User: The target is a bacterial chemotaxis protein: MSKDSKTLLVGIFDQLRVLRATVAELESVAEIEVDALRGRQTVDVDDSIHLSFMKLQDQIGEMEETLATIAEATGEIPKL
The starting nanobody, numbered sequentially along its chain, is: QVQLQESGGGLVQAGGSLRLSCAASGSILSISNADWDRQAPGKQRELVATILSSGRTLYADSVKGRFTISRDNAKNTVYLQMNSLKPEDTAVYYCNALVRRGSSRFRDYWGQGTQVTVSS

In silico complex, binder last:
């Protein structure tokens, strides 16, 4: 098991954690800005925005799963 | 209004066990992803264990075979079972989670940390 490979895998997982948090923060900021700029919005508009952010989080989750599969295949992160 | 609260830390002899809990308070739908990090004095924070939205678990080499992360969605709680503890496991342990607060809303939270001290 290569030290460089393990370091890169851990680094990418850390970057994905930061991305998850940043996307969640953007969702929170977008919700506040829409409320402040447009006054009270309809439920349909609010739900549409959050559905788009859910898709982003799902895509990040898929990247985490793929990276975990690569790590298991290379022996960098053992199976449980 | 959601908060993550760690508990279960403390002082334990080498070879002992502790179970850390990370409970989400407030109105949430689920915990999607969760991680345990730790930081020893003078050291960089390191990822210890992660549980993905699918339930798949990943561990740092330094804790493999000794630590187990799990999630109980009925209690909105994440656990870290720590067995065969060593003095080098001494650190503040932090919980981080991506929480679903409604059908499509996500928020990322960190707990305030819980001290684990392993004496030789």
């Amino acid at each position: 098991m290569s030290k460089d490979s393990k370091t890169l895998l851990v680094g990418i997982f850390d970057q994905l954690r930061v991305l998850r948090a940043t996307v969640a923060e953007l969702e929170s900021v977008a919700e506040i800005e829409v409320d402040a700029l447009r006054g009270r919005q309809t439920v349909d508009v609010d739900d549409s925005i959050h559905l788009s952010f859910m898709k982003l989080q799902d895509q990040i989750g898929e990247m985490e799963e793929t990276l975990a599969t690569i790590a298991e295949a290379t022996g960098e992160i053992p199976k449980l | 209004q959601v908060q993550l609260q760690e508990s279960g830390g403390g002082l334990v002899q080498a070879g002992g066990s502790l179970r850390l809990s990370c409970a989400a308070s407030g109105s949430i739908l689920s915990i999607s992803n969760a991680d345990w990090d730790r930081q020893a004095p003078g050291k960089q924070r390191e990822l210890v264990a992660t549980i993905l939205s699918s339930g798949r678990t990943l561990y740092a080499d330094s804790v493999k075979g000794r630590f187990t992360i799990s999630r109980d969605n009925a209690k909105n709680t994440v656990y870290l079972q720590m067995n065969s503890l060593k003095p080098e496991d001494t650190a503040v342990y932090y919980c981080n989670a991506l929480v679903r607060r409604g059908s499509s809303r996500f928020r990322d939270y960190w707990g305030q940390g819980t001290q684990v001290t392993v004496s030789s």

Advisor: Every structure and binding outcome here is predicted, and none is measured.

User: What does L52M/Y59W/S104D do in the first trial?

Advisor: Binder Leu52 rests against target Glu64 and Glu65, Tyr59 against Leu80, and Ser104 against His50, Leu51 and Met54. Predicted affinity is essentially unchanged, so the starting design remains the parent. Met52 adds target Phe13 and Ala68, Trp59 adds Pro78 and Lys79, and Asp104 hydrogen-bonds to His50. Losses elsewhere, including binder Arg107's salt bridge to target Glu31, may offset these gains.

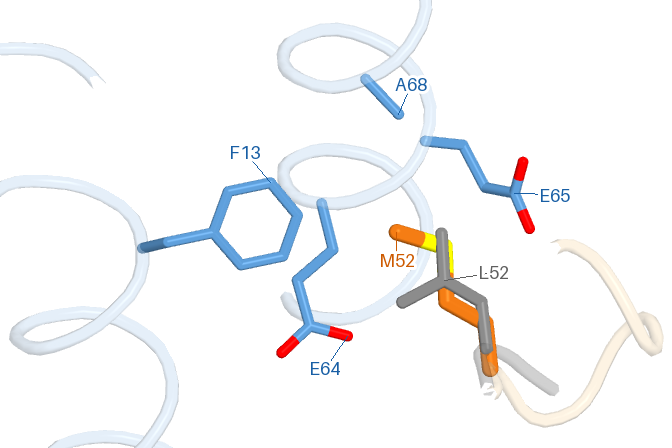
L52M, with the old side chain gray, the new one orange, and target Phe13, Glu64, Glu65 and Ala68 blue. Throughout, dashed lines are the polar contacts of just the one model drawn; a bond that most other predictions lack is treated as absent in the text.

User: What about N33R/Y59W?

Advisor: Binder Asn33 touches target Arg20 and hydrogen-bonds to Glu64, while Tyr59 meets Leu80. The pair is predicted to boost binding and becomes the parent. Arg33 forms a salt bridge with target Glu64 and reaches the Gln57 backbone, and Trp59 lies against Pro78 and Lys79. Giving Glu64 an oppositely charged partner plausibly helps, though neither substitution is tested alone.

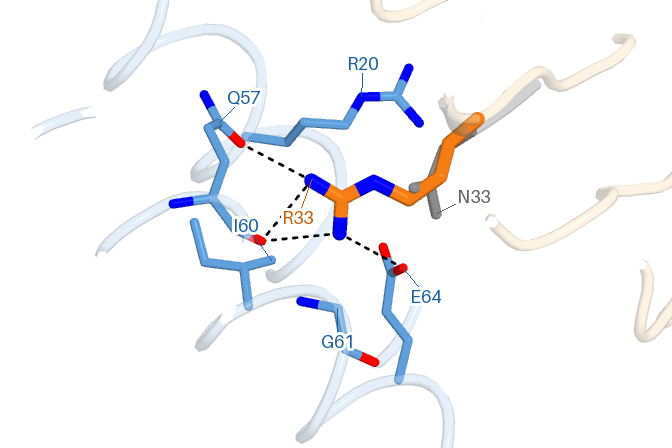
N33R with target Arg20, Gln57 and Glu64.

User: How does R33M/L52Y/R105N fare?

Advisor: Binder Arg33 pairs with target Glu64, Leu52 touches Glu64 and Glu65, and Arg105 engages Glu31, Asp46 and His50. The variant falls far behind the parent in the prediction. It has no reliable placement on the target, possibly because two acidic patches lose their positive partners together.

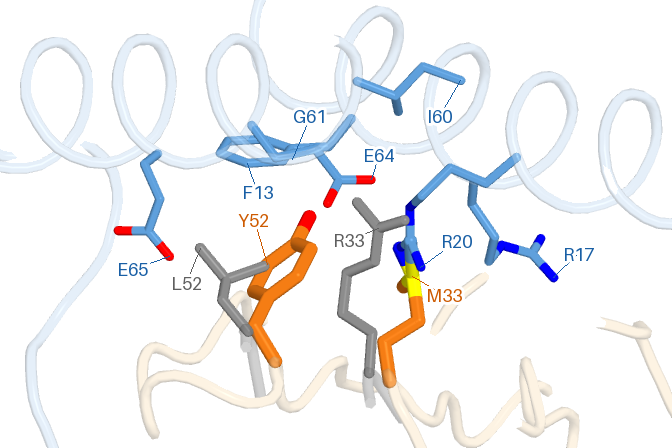
R33M/L52Y near target Phe13, Arg20, Glu64 and Glu65.

User: And R33Y/N96D?

Advisor: Binder Arg33 contacts target Arg20, Gln57 and Glu64, and Asn96 hydrogen-bonds to Arg20. Predicted affinity decreases sharply. No dependable complex emerges, so the new contacts are unknown. Aspartate could in principle suit Arg20, but tyrosine cannot replace the salt bridge to Glu64.

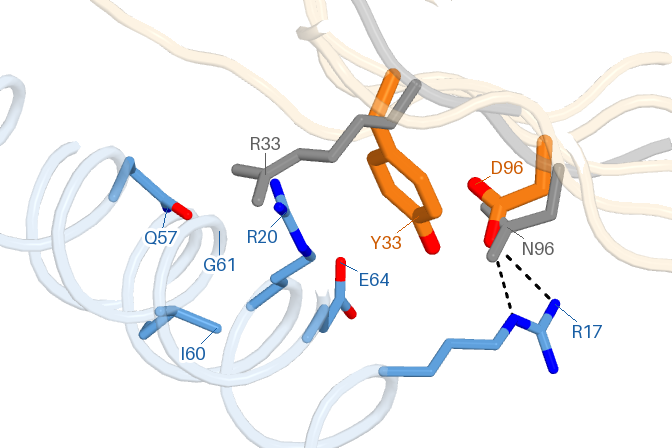
R33Y/N96D with target Arg17, Arg20, Gln57 and Glu64.

User: What happens with L52H/R56V?

Advisor: Binder Leu52 sits against target Glu64 and Glu65, while Arg56 forms salt bridges with Glu65 and Glu72 and a hydrogen bond with Thr69. This variant underperforms in silico. The nanobody shifts, placing His52 against target Phe13 and Ala68, and Val56 against Ala71, Glu72 and Ile77. Valine's short, nonpolar side chain cannot sustain arginine's polar network, which probably anchors CDR2.

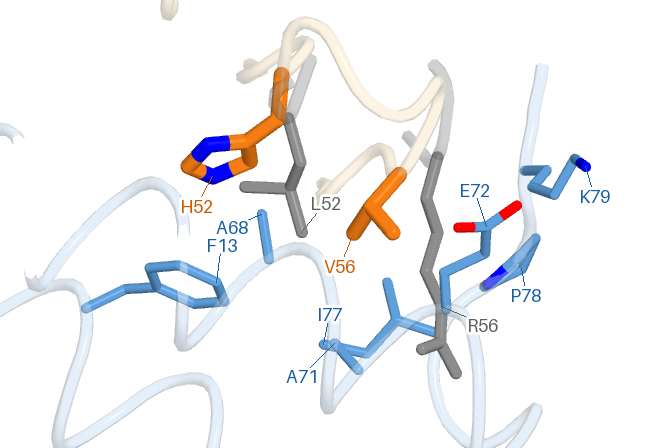
R56V/L52H, with the old binder laid onto the new pose, near target Phe13, Ala68, Glu72 and Ile77.

User: What does S104A/D108Y do in CDR3?

Advisor: Binder Ser104 touches target His50 and Met54, and Asp108 pairs with Arg20 beside Ala21. These substitutions are predicted to diminish binding greatly, and the bound arrangement becomes uncertain. Replacing a small acid next to Arg20 with a bulky neutral ring seems the likelier cause, although Ala104 could contribute.

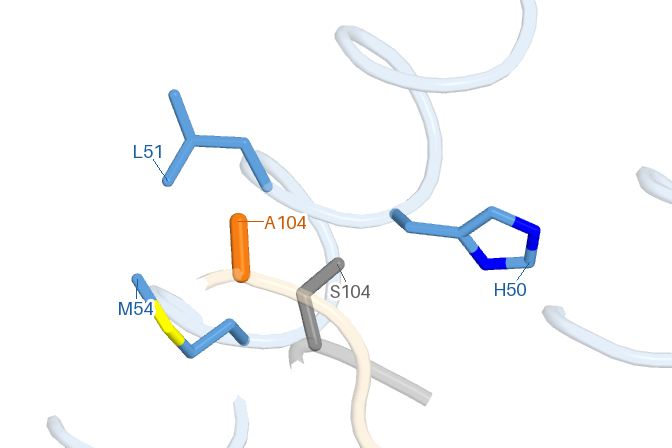
S104A with target His50, Leu51 and Met54.

User: How about R33N/S104G?

Advisor: Binder Arg33 reaches target Glu64 and the Gln57 backbone, while Ser104 meets His50 and Met54. The variant comes out behind in the prediction. Asn33 offers Glu64 a hydrogen bond in place of a salt bridge, and Gly104 only grazes His50. Since Trp59 is still present, this hints that the charge at 33 matters, though glycine may also loosen CDR3.

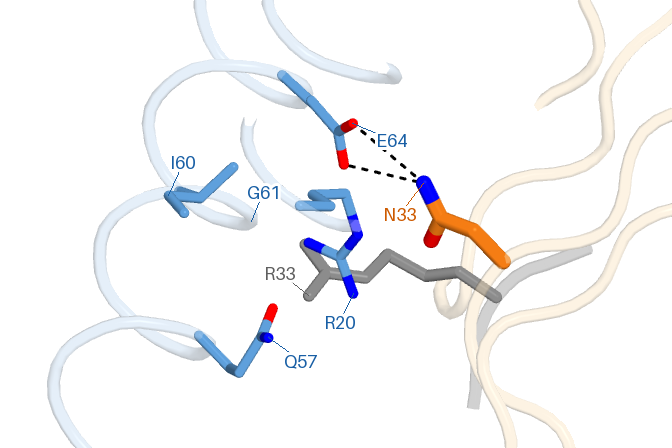
R33N beside target Arg20, Gln57 and Glu64.

User: And R33N/W59Y/V99I/S104G?

Advisor: Binder Arg33 and Ser104 start from those same contacts, Trp59 lies on target Pro78 and Lys79, and Val99 has no consistent partner. Predicted affinity decreases, and the nanobody cannot be placed with confidence. Undoing both carried substitutions may account for this, but their effects cannot be separated from the CDR3 changes.

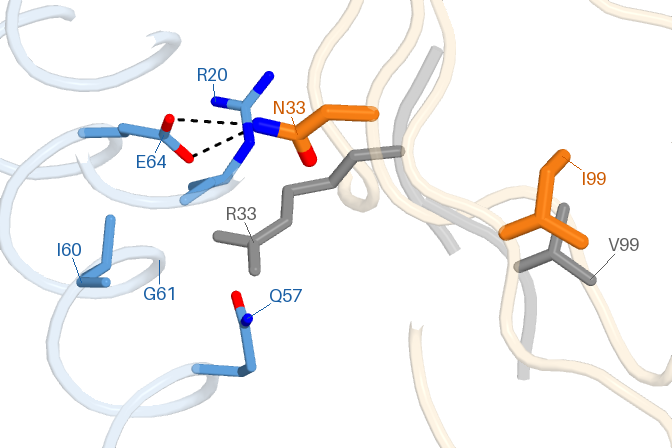
R33N/V99I with target Arg20, Gln57 and Glu64.

User: What comes of R33Y/D35P/L52F/F106M?

Advisor: Binder Arg33 and Leu52 contact target Glu64, Asp35 meets Arg17 and Arg20, and Phe106 touches Glu27, Met54 and Gln57. The design underperforms badly in silico, leaving no trustworthy contacts to inspect. Charged partners for Glu64 and Arg20 are removed, and proline may also distort the binder's backbone.

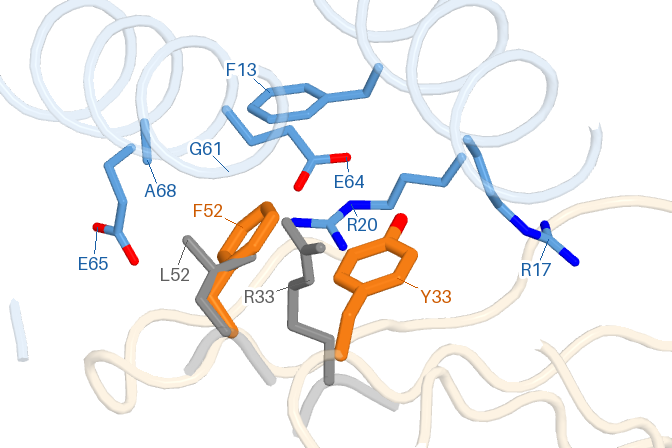
R33Y/L52F near target Phe13, Arg20, Glu64 and Ala68.

User: What about S54N/R56M/L98M/F106A?

Advisor: Binder Ser54 and Arg56 both hold target Glu65, Leu98 lies against Arg20 and Gln57, and Phe106 covers Met54 and Gln57. Predicted affinity decreases steeply, with no clear binding geometry. Methionine lacks Arg56's charge and alanine lacks Phe106's bulk, so CDR2 and CDR3 may lose their footing together.

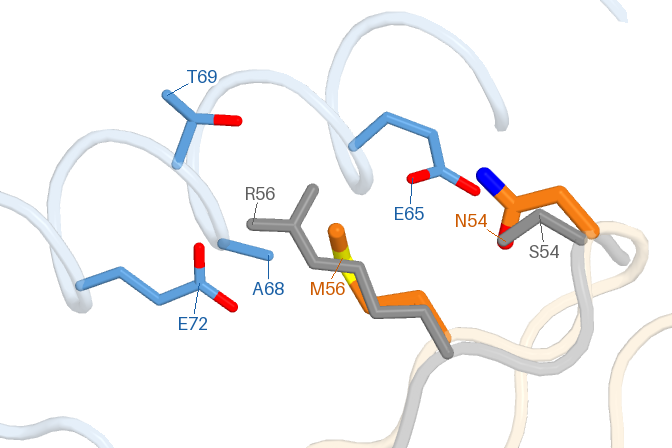
R56M/S54N, with the variant laid onto the parent's pose, beside target Glu65, Ala68, Thr69 and Glu72.

User: How does R33K/R101L do?

Advisor: Binder Arg33 contacts target Arg20, Gln57 and Glu64, whereas Arg101 makes no lasting contact. This pair comes out ahead in the prediction and is the new parent. Lys33 keeps the Glu64 salt bridge without leaning on Arg20, and Leu101 also has no steady partner. Less crowding of positive charges might help, but an indirect effect from position 101 is also possible.

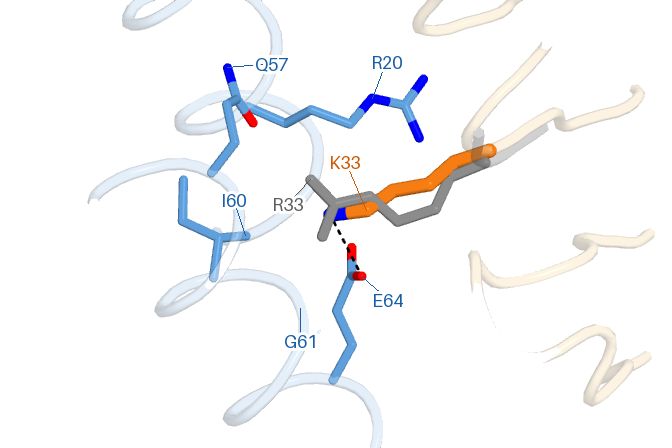
R33K with target Arg20, Gln57 and Glu64.

User: What does F106T/D108E change?

Advisor: Binder Phe106 rests on target Met54 and Gln57 while its backbone bonds to Glu27, and Asp108 pairs with Arg20. The combination is predicted to diminish binding. Both new residues merely brush the target, and binder Asp35 and Asn96 also lose their bonds to Arg20. Glutamate preserves the charge, so its extra length may fit this cluster poorly, though the missing ring at 106 could matter too.

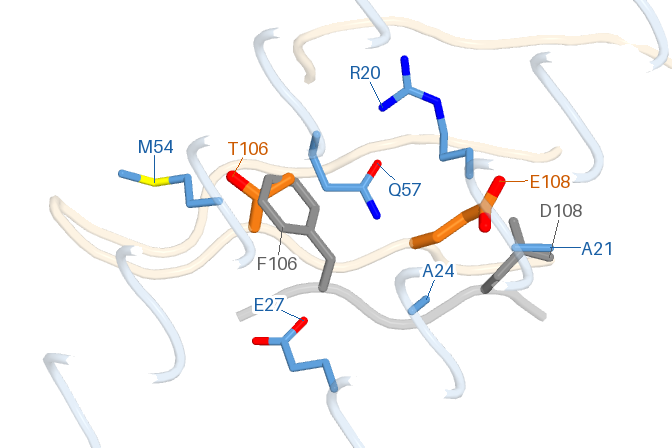
F106T/D108E with target Arg20, Ala21, Glu27, Met54 and Gln57.

User: And K33R/D35K/R105Y?

Advisor: Binder Lys33 pairs with target Glu64, Asp35 with Arg17 and Arg20, and Arg105 with Glu31. The prediction puts this variant far behind, without a credible docking position. Lys35 would put a positive charge beside two target arginines, making repulsion a likely factor, while Tyr105 gives up a salt bridge.

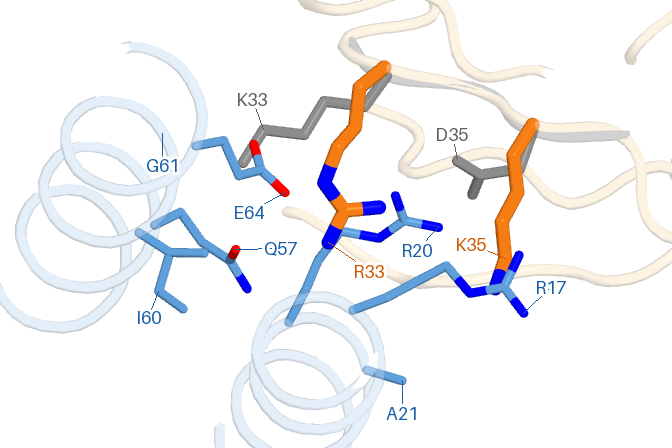
K33R/D35K, with the variant laid onto the parent's pose, near target Arg17, Arg20 and Glu64.

User: What happens with L52T/L58A/L98S?

Advisor: Binder Leu52 touches target Glu64, Leu58 meets Phe13, Ala68 and Leu80, and Leu98 lies along Arg20 and Gln57. Predicted affinity decreases greatly, and the complex is too uncertain to read. All three replacements are smaller, suggesting that the interface needs nonpolar bulk among its charge pairs.

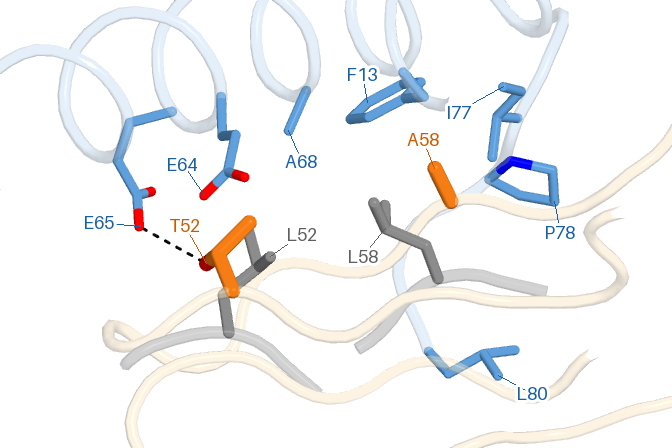
L58A/L52T with target Phe13, Glu64, Ala68 and Leu80.

User: How about R105H/D108Y?

Advisor: Binder Arg105 pairs with target Glu31 and touches His50, while Asp108 pairs with Arg20 and touches Ala21. The variant underperforms severely in silico and finds no convincing position. Neither a mostly neutral histidine nor a tyrosine is likely to preserve those salt bridges. D108Y recurs in a large loss here, although again with another substitution.

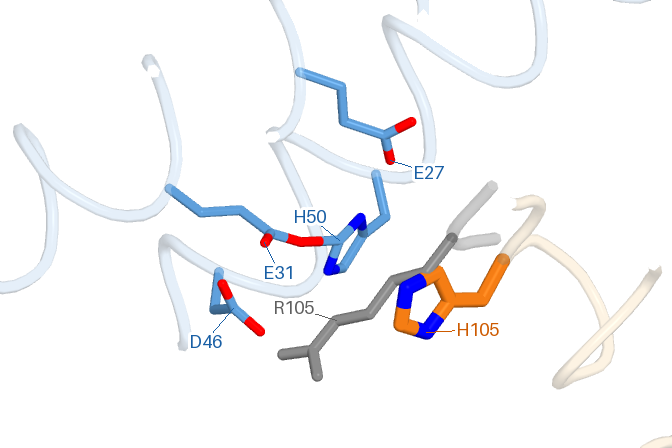
R105H beside target Glu27, Glu31, Asp46 and His50.

User: What comes of K33R/L98F/F106T?

Advisor: Binder Lys33 pairs with target Glu64, Leu98 contacts Arg20 and Gln57, and Phe106 contacts Glu27, Met54 and Gln57. This design outperforms the parent in silico and replaces it. In a shifted pose, Phe98 lies against target Arg17, Arg20 and Ala21. Arg33 keeps the Glu64 bridge and bonds to the Phe13 backbone, despite approaching positive Arg17. Thr106 retains the backbone bond to Glu27 and the contact with Gln57.

An aromatic ring suits the flat faces of arginines, which may explain part of the gain. K33R and F106T also occur in variants that fall behind, so the accompanying changes appear to matter.

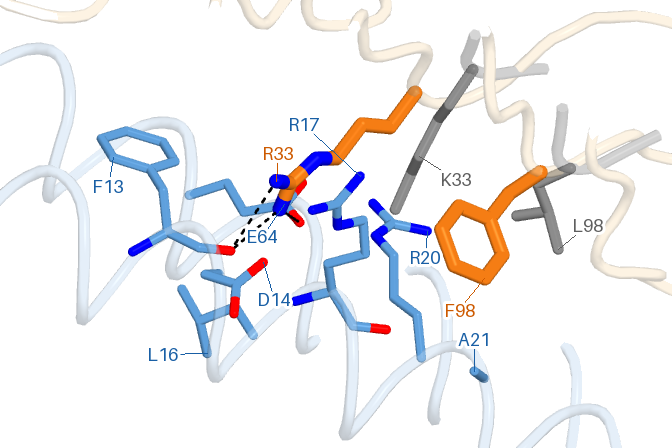
K33R/L98F with target Phe13, Arg17, Arg20, Ala21 and Glu64.

User: And L29S/G55D/L58Q/V99I?

Advisor: Binder Leu58 touches target Leu9, Val10, Phe13 and Ile77, Gly55 skims Leu80, and Leu29 and Val99 have no regular partners. Predicted affinity increases, making this the parent. Gln58 keeps only Phe13, and the other three new residues make no persistent contact. The contacts do not explain the improvement.

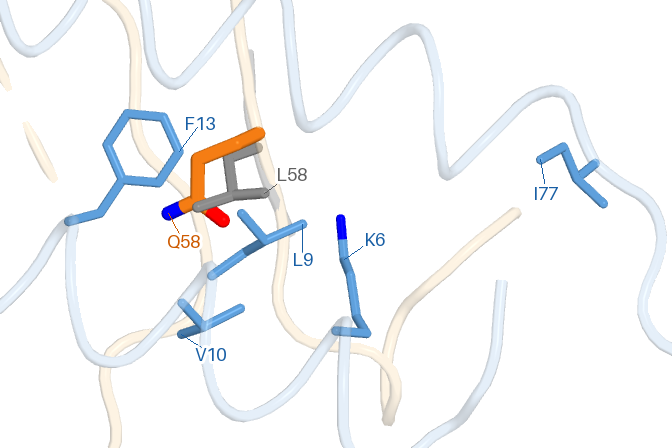
L58Q with target Leu9, Val10, Phe13 and Ile77.

User: How does T50V/L52F/R100Y fare?

Advisor: Binder Thr50 has no stable contact, Leu52 meets target Glu64 and Glu65, and Arg100 touches Met54 and pairs with Asp58. The set is predicted to diminish binding substantially. Val50 remains unengaged, Phe52 adds target Phe13 and Ala68, and Tyr100 trades the Asp58 salt bridge for a hydrogen bond. Binder Arg33 also loses its bond to Phe13. The missing charge pair or crowding by the ring at 52 could be responsible.

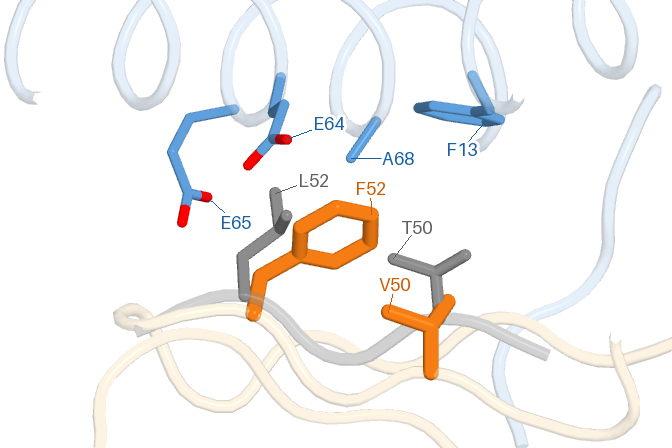
L52F/T50V near target Phe13, Glu64, Glu65 and Ala68.

User: What about S32K/S54T/W59F/R107S?

Advisor: Binder Ser32 and Trp59 lightly touch target Arg20 and Val10 respectively, Ser54 hydrogen-bonds to Glu65, and Arg107 pairs with Glu31. The variant comes out far behind in the prediction. Thr54 keeps its bond, and Lys32 and Phe59 stay marginal. Ser107 only grazes target Ala24, and binder Thr106 loses its backbone bond to Glu27, so a loosened CDR3 is a plausible cause.

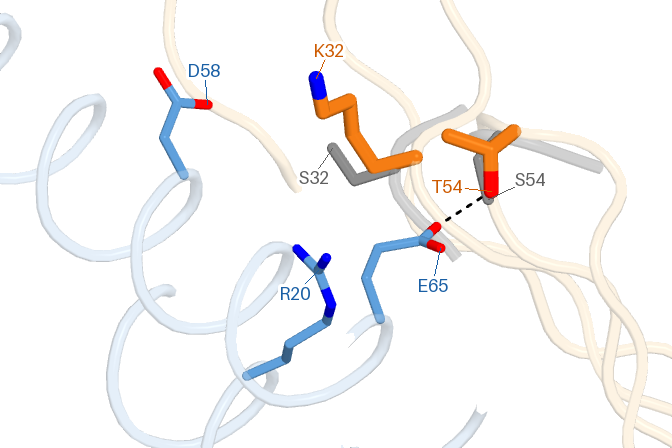
S54T/S32K with target Arg20, Asp58 and Glu65.

User: Which design is best overall?

Advisor: It is the parent produced by L29S/G55D/L58Q/V99I, which comes out far ahead of the start in the prediction and has a confidently modelled interface. Altogether it carries L29S/N33R/G55D/L58Q/Y59W/L98F/V99I/R101L/F106T.

Its sequence is: QVQLQESGGGLVQAGGSLRLSCAASGSISSISRADWDRQAPGKQRELVATILSSDRTQWADSVKGRFTISRDNAKNTVYLQMNSLKPEDTAVYYCNAFIRLGSSRTRDYWGQGTQVTVSS

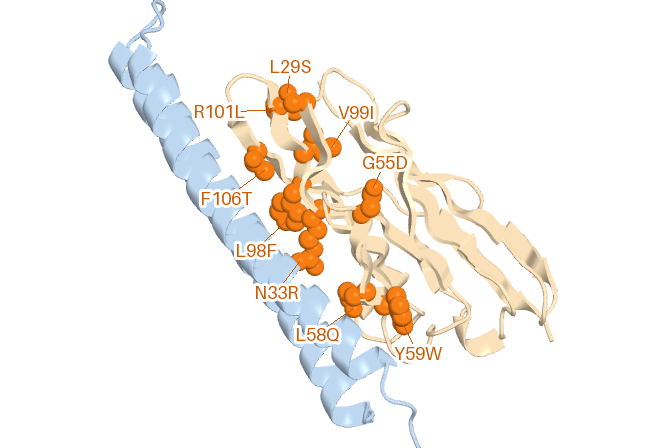
The whole final complex, with the target pale blue, the binder pale orange and side chains that differ from the start as orange spheres.

User: What does this target want from a binder?

Advisor: The predictions favor matching the charges along its helices. On the acidic side, that means arginine or lysine at binder position 33 for target Glu64, Arg56 for Glu65 and Glu72, Arg100 for Asp58, and Arg105 and Arg107 for Glu31. Around target Arg17 and Arg20, they favor short acids at binder positions 35, 37 and 108, with a large nonpolar residue at 98, phenylalanine in the best design. Binder Leu52 and Ser54 add packing and a hydrogen bond at target Glu65. Binder position 106 can hold phenylalanine or threonine in designs where its backbone still reaches target Glu27.

The predictions disfavor combinations that neutralize or reverse those charges, shrink several interface leucines at once, or put a ring at 33, 52 or 108. Since every trial changes several residues, these preferences are inferred from combinations.